# Engineering an antibody Fv against succinate dehydrogenase assembly factor 2

The target is mitochondrial succinate dehydrogenase assembly factor 2 from Cucujiformia.

Target sequence: MLENDLLLSTFVAKYLESFSLEQIEDYDKLINGPSNDWDIYYWASDIKPVPEEYDHEVMKMLRLHCKNLNKESRIRQPDLN

Starting Fv, numbered sequentially along each chain: VH: QVQLQQSDAELVKPGASVKISCKASGYTNTYYDMHWVKQKPEQGLEWIGYIFLESGTTKYNEKFKGKATLTADKSSSTAYMQLNSLTSEDSAVYFCKMYGGAYWGQGTTLTVSS VL: DIVMTQSQKFMSTSLGNRVSVTCKASQNIDNYLAWFQQKPGQSPKTLIYSASNRYSGVPDRFTGSGSGTDFTLTINNVQSEDLAEYFCQQYQSYPLTFGGGTKLEIK

All structures here are computer models, and every effect on binding is predicted from them rather than measured.

## The first heavy loop and the light-chain loops

Computationally, the variant carrying heavy Y27->M and light Y32->F binds less favorably than the starting design. Heavy Y27 has no steady contact with the target, while light Y32 rests against target P51 and loses only its hydroxyl on becoming phenylalanine. The variant cannot be placed reliably on the target, so contacts do not explain the loss. Neither substitution is kept.

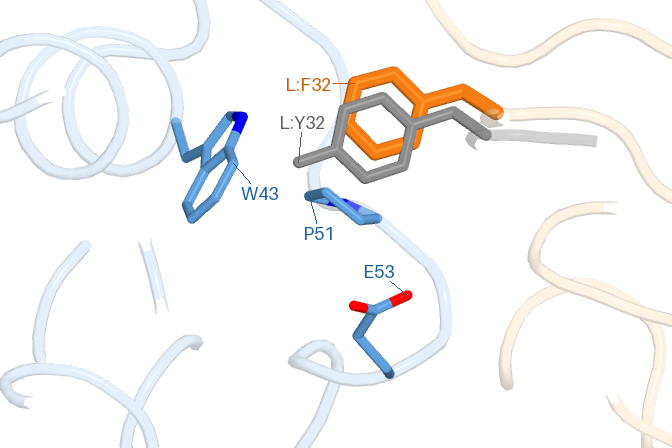
Light Y32->F is shown with target W43, P51 and E53, with the old side chain gray, the new one orange and the target residues blue. These views use one predicted model apiece and draw its polar contacts as dashes; the discussion ignores those that don't recur across predictions.

Heavy Y32->Q together with light S93->N is predicted to strengthen binding. Heavy position 32 only grazes target K60 before and after, while light N93 brushes target K48 as well as P49, which the serine already reached. Elsewhere, heavy Y31, F52 and Y99 gain packing against target E57, K60 and V50, respectively. The interface may settle more closely, though neither substitution can be credited alone. This becomes the best design so far.

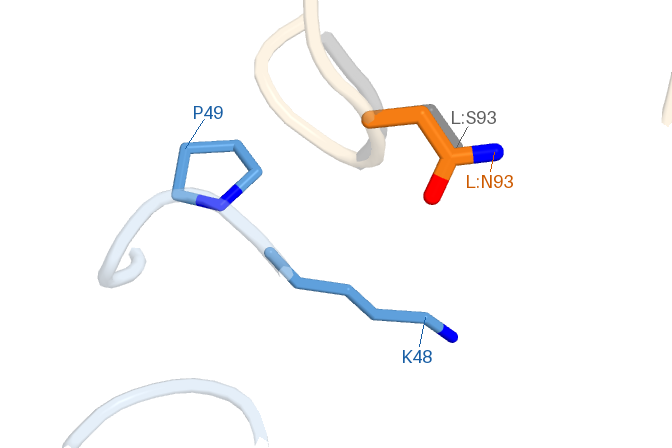
Light S93->N is shown with target K48 and P49.

## The heavy-chain loops

Placed in the best design so far, heavy Y31->H and heavy Y50->R seem highly unfavorable to predicted binding. Heavy Y31 lies against target helix residues E57, K60 and M61, and heavy Y50 hydrogen-bonds to target D46 and R63. Histidine offers less packing surface and arginine could repel target R63, but without a reliable model of the complex these remain conjectures. Both tyrosines stay.

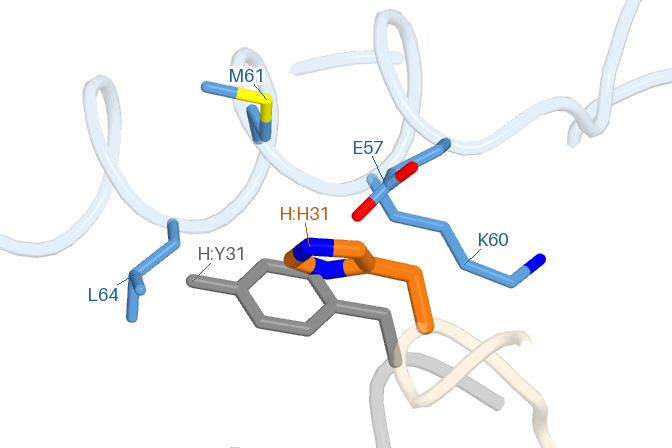
Heavy Y31->H is shown with target E57, K60, M61 and L64, with the variant laid onto the earlier design's pose.

The pairing of heavy S55->D and heavy Y99->R stabilizes the modelled complex. Heavy S55 only skims target L64 and K67, whereas the aspartate forms a salt bridge with that lysine. Heavy R99 keeps the tyrosine's hydrogen bond to the backbone of target V50, gives up packing against target V50 and D55, and adds a salt bridge to target E52. Each new charge meets an opposite one, which plausibly explains the joint gain. Both are carried forward.

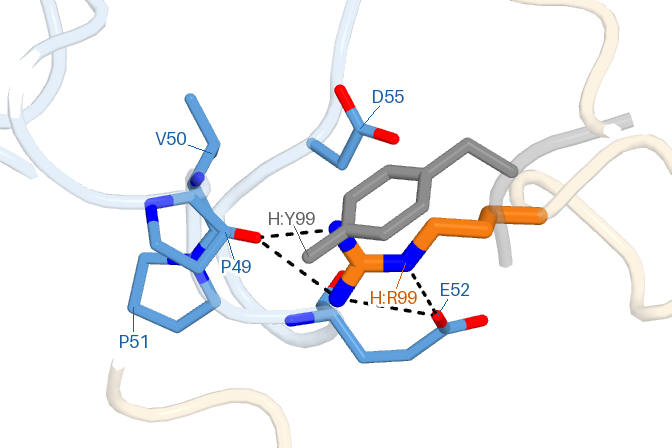
Heavy Y99->R is shown with target P49, V50, P51, E52 and D55.

The variant carrying heavy Q32->Y, a return to the starting residue, is computed to bind more favorably than the best design so far. The glutamine grazes target K60 and the tyrosine makes no steady target contact, so the benefit is probably indirect. Heavy D33 gains a salt bridge to target K60, heavy Y50 packs against target R63, and the backbone of heavy G100 hydrogen-bonds to target D55. Heavy R99 meanwhile loses its contacts with target V50 and E52. The tyrosine is kept.

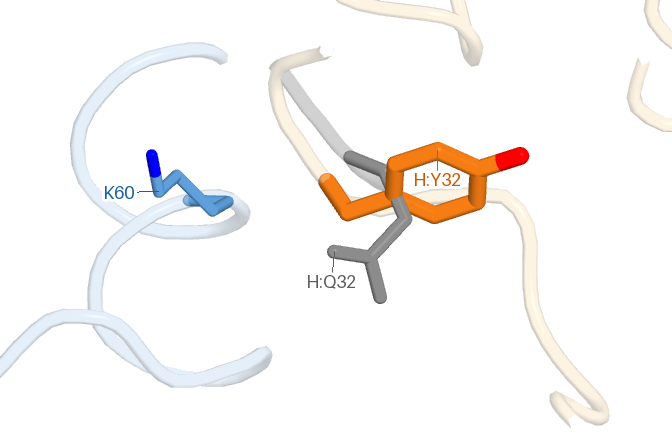
Heavy Q32->Y is shown with target K60.

Heavy F52->G is predicted to weaken binding. The phenyl ring rests against target K60, which glycine can hardly reach. Heavy R99 recovers its hydrogen bond and salt bridge, but heavy Y50 stops packing against target R63 and heavy G100 loses its bond to target D55. Lysine has a long hydrocarbon stem, and covering it is probably the ring's contribution. Heavy F52 stays.

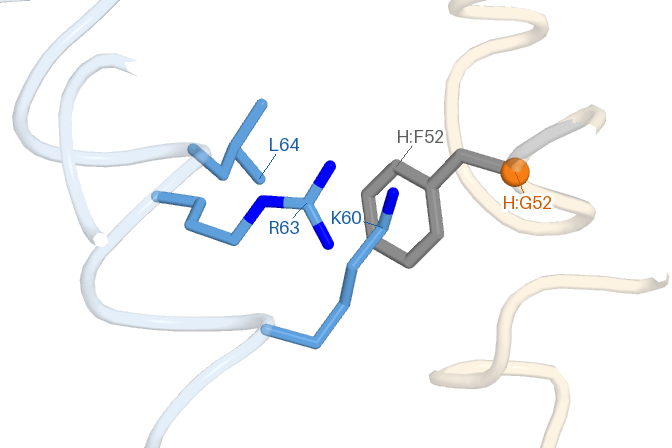
Heavy F52->G is shown with target K60, R63 and L64.

In the models, heavy Y50->W with light N31->V appears unfavorable to binding. Light position 31 makes no steady target contact in either form. Tryptophan still packs against target D46 and R63 but loses the tyrosine's hydrogen bonds to both. Target D46 also loses its salt bridge with heavy K59 and its contacts with light Y94. The pair is dropped, and the result suggests that aromatic bulk cannot replace this polar network.

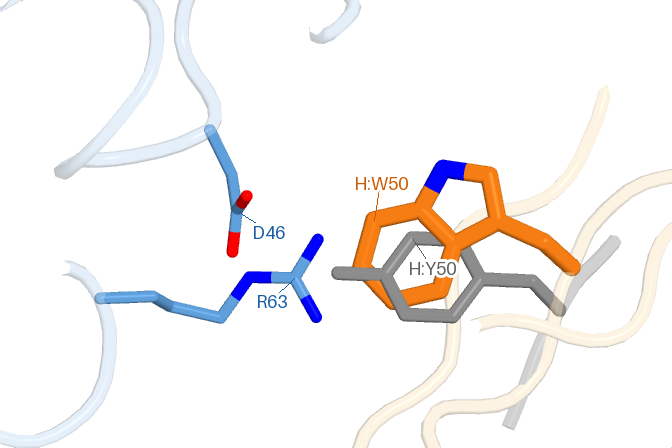
Heavy Y50->W is shown with target D46 and R63.

Heavy G100->H greatly destabilizes the predicted complex. The glycine bonds to target D55 through its backbone, whereas the histidine lies against target E22 in a different binding orientation. The original arrangement may have no room for a large side chain here, and glycine is retained.

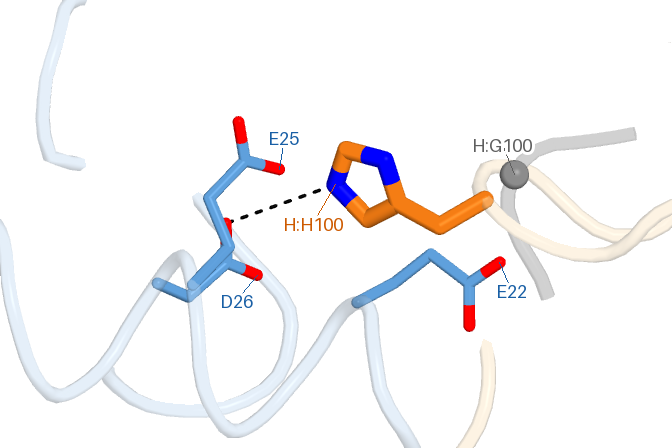
Heavy G100->H is shown with target E22, E25 and D26, with the old binder laid onto the new pose.

Computationally, the variant with heavy D33->Q and heavy Y50->E binds far less favorably than the best design so far. Heavy D33 forms salt bridges with target K60 and R63, which neutral glutamine merely brushes. Heavy E50 holds none of the tyrosine's contacts, and target D46 again loses its salt bridge to heavy K59 and its contacts with light Y94. Two neighboring polar anchors disappear together, so their shares of the loss are unknown. Neither substitution is kept.

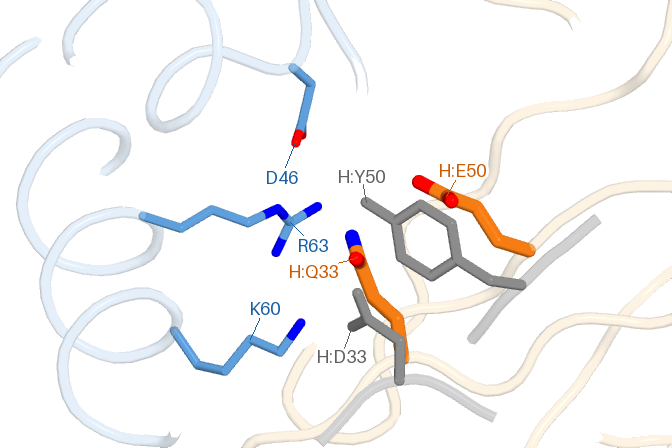
Heavy D33->Q and heavy Y50->E are shown with target D46, K60 and R63.

## The target's proline-containing loop and adjoining helix

Light Y94->N is predicted to weaken binding sharply. The tyrosine hydrogen-bonds to target D46 and lies along the target loop from D46 to P49. With asparagine, the Fv docks differently and this position meets target E52 instead. A short amide probably cannot span the surface that the ring covers, and light Y94 stays.

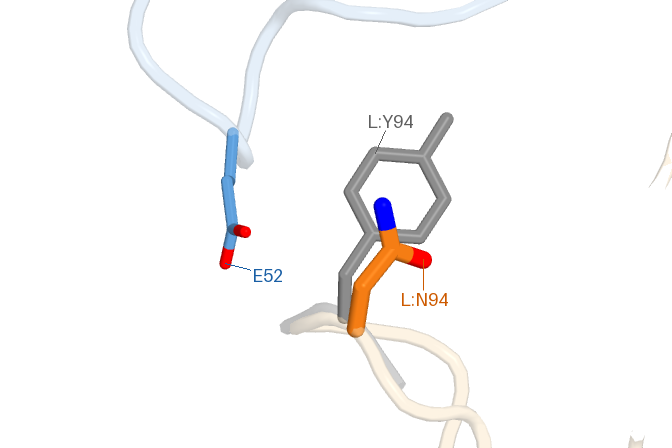
Light Y94->N is shown with target E52, with the old binder laid onto the new pose.

Heavy Y31->K and heavy F52->R together seem strongly unfavorable to modelled binding. Heavy K31 gains a salt bridge to target E57 and still packs against target K60, but no longer against M61. Heavy R52 brings a positive charge close to target R63, and heavy D33 loses its bridge to target K60. Repulsion and lost packing apparently outweigh the new ion pair, and the variant is set aside.

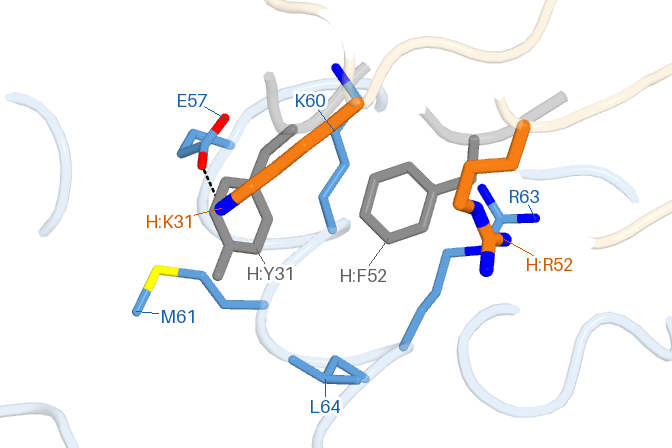
Heavy Y31->K and heavy F52->R are shown with target E57, K60, M61, R63 and L64.

The computed outcome of heavy D33->Y is a much less stable complex. Tyrosine packs against target K60 and R63 and hydrogen-bonds to the latter, but cannot form the aspartate's salt bridges. Although the aspartate sits near the like charge of target D55, its attraction to the basic residues seems to matter more. This agrees with the earlier variant carrying glutamine here, and heavy D33 is retained.

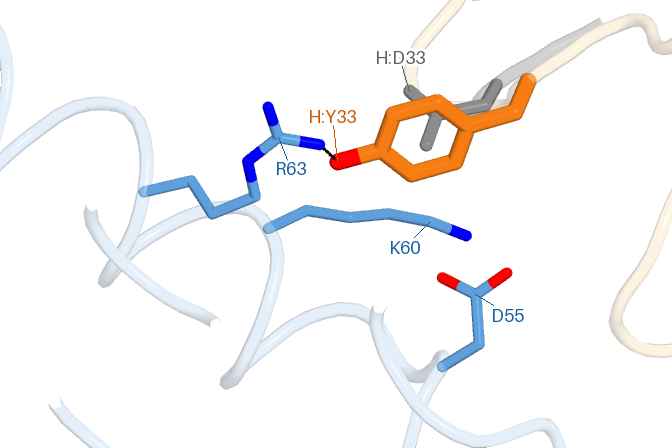
Heavy D33->Y is shown with target D55, K60 and R63.

## Around target E52 and across to R63

Computationally, the variant carrying light Y55->F and light L96->Q binds comparably to the best design so far. Phenylalanine lacks the hydroxyl of light Y55 and loses its hydrogen bond to target E52. Glutamine packs against target P49 as leucine does, and heavy Y31 gains contact with target L64. The lost bond thus appears either minor or compensated. The pair is not adopted.

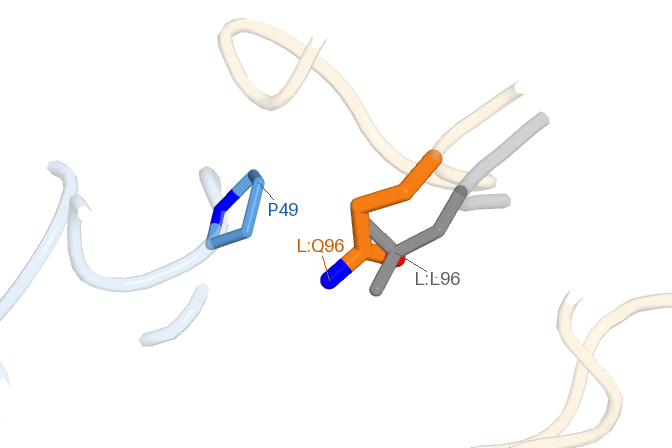
Light L96->Q is shown with target P49.

Light Y91->W with light Y94->G is predicted to weaken binding greatly. Light Y91 packs against target P51 and E52 and hydrogen-bonds to target E53, whereas tryptophan finds no steady contact. Light G94 gives up the target D46 to P49 stretch for a backbone bond to target E52. The Fv shifts, and heavy Y50 loses its bond to target D46. Losing light Y94 could suffice, as the asparagine variant suggests, but the tryptophan may contribute. Both are discarded.

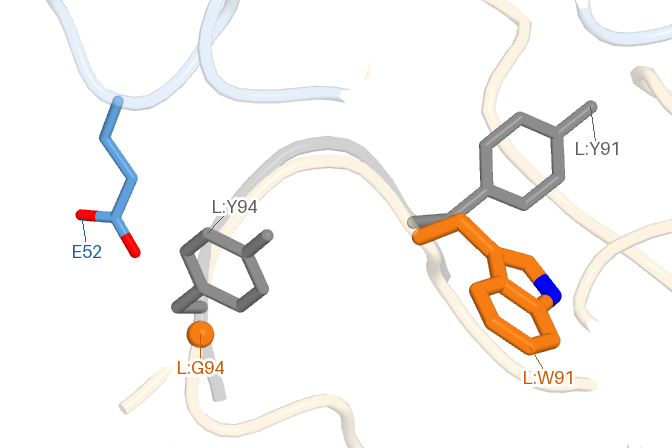
Light Y94->G and light Y91->W are shown with target E52, with the old binder laid onto the new pose.

Introduced into the best design so far, heavy F52->R and light Y55->A appear very unfavorable to predicted binding. Alanine loses the hydrogen bond to target E52. Arginine again sits close to target R63, and heavy D33 again loses its bridge to target K60. The repetition points toward charge repulsion, although heavy R52 is never tested alone and removing the light Y55 ring may also cost something. Neither is kept.

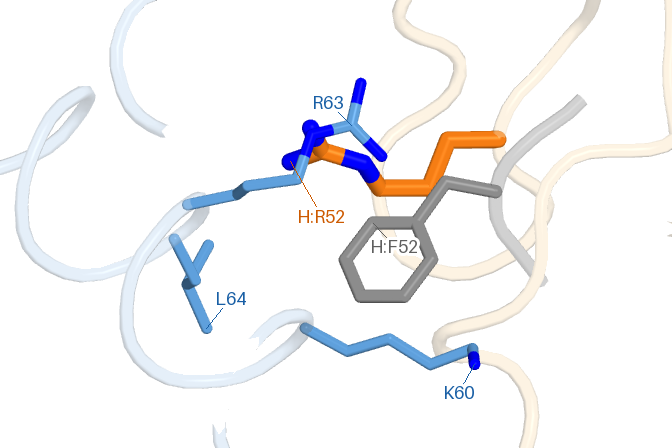
Heavy F52->R is shown with target K60, R63 and L64.

Heavy G101->P with light Y91->G leaves the stability of the modelled complex about unchanged. Heavy position 101 trades a glancing contact with target E52 for one with target D55. Light G91 loses the tyrosine's contacts with target P51, E52 and E53 and only brushes P49. Light Y55 also loses its bond to target E52, while heavy R99 regains its bond to the target V50 backbone. The contacts do not explain why so much loss is tolerated. The pair is not carried forward.

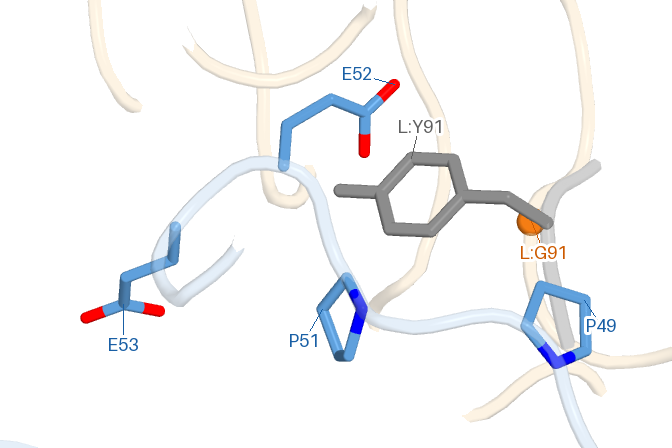
Light Y91->G is shown with target P49, P51, E52 and E53.

## The whole interface

The best design overall carries heavy S55->D, heavy Y99->R and light S93->N, with heavy Y32 restored. It is predicted to bind far better than the starting design, and its interface is modelled with confidence.

Final Fv: VH: QVQLQQSDAELVKPGASVKISCKASGYTNTYYDMHWVKQKPEQGLEWIGYIFLEDGTTKYNEKFKGKATLTADKSSSTAYMQLNSLTSEDSAVYFCKMRGGAYWGQGTTLTVSS VL: DIVMTQSQKFMSTSLGNRVSVTCKASQNIDNYLAWFQQKPGQSPKTLIYSASNRYSGVPDRFTGSGSGTDFTLTINNVQSEDLAEYFCQQYQNYPLTFGGGTKLEIK

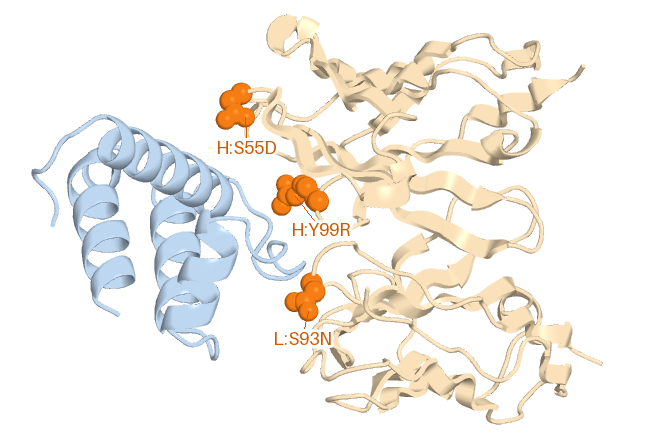
The final complex is shown with the target pale blue, the binder pale orange and the side chains that differ from the start as orange spheres.

Along the target helix, the predictions favor acidic and aromatic side chains. Heavy D33 pairs with target K60 and R63, heavy D55 pairs with target K67, and the rings of heavy Y31 and F52 pack around target K60. At the target loop, they favor tyrosines that both pack and hydrogen-bond: heavy Y50 and light Y94 hold target D46 alongside heavy K59, and light Y94 also covers target I47 to P49. Heavy G100 seems best left small.

Heavy R99 and light N93 arrive in favorable pairs but make no firm contact in the final model, so their individual value is uncertain. Light Y55, Y91 and L96 and heavy G101 tolerate some substitutions, at least in particular pairs. The predictions argue against removing the charge of heavy D33, placing arginine near target R63, adding bulk at heavy G100, or replacing heavy Y50, heavy F52 or light Y94.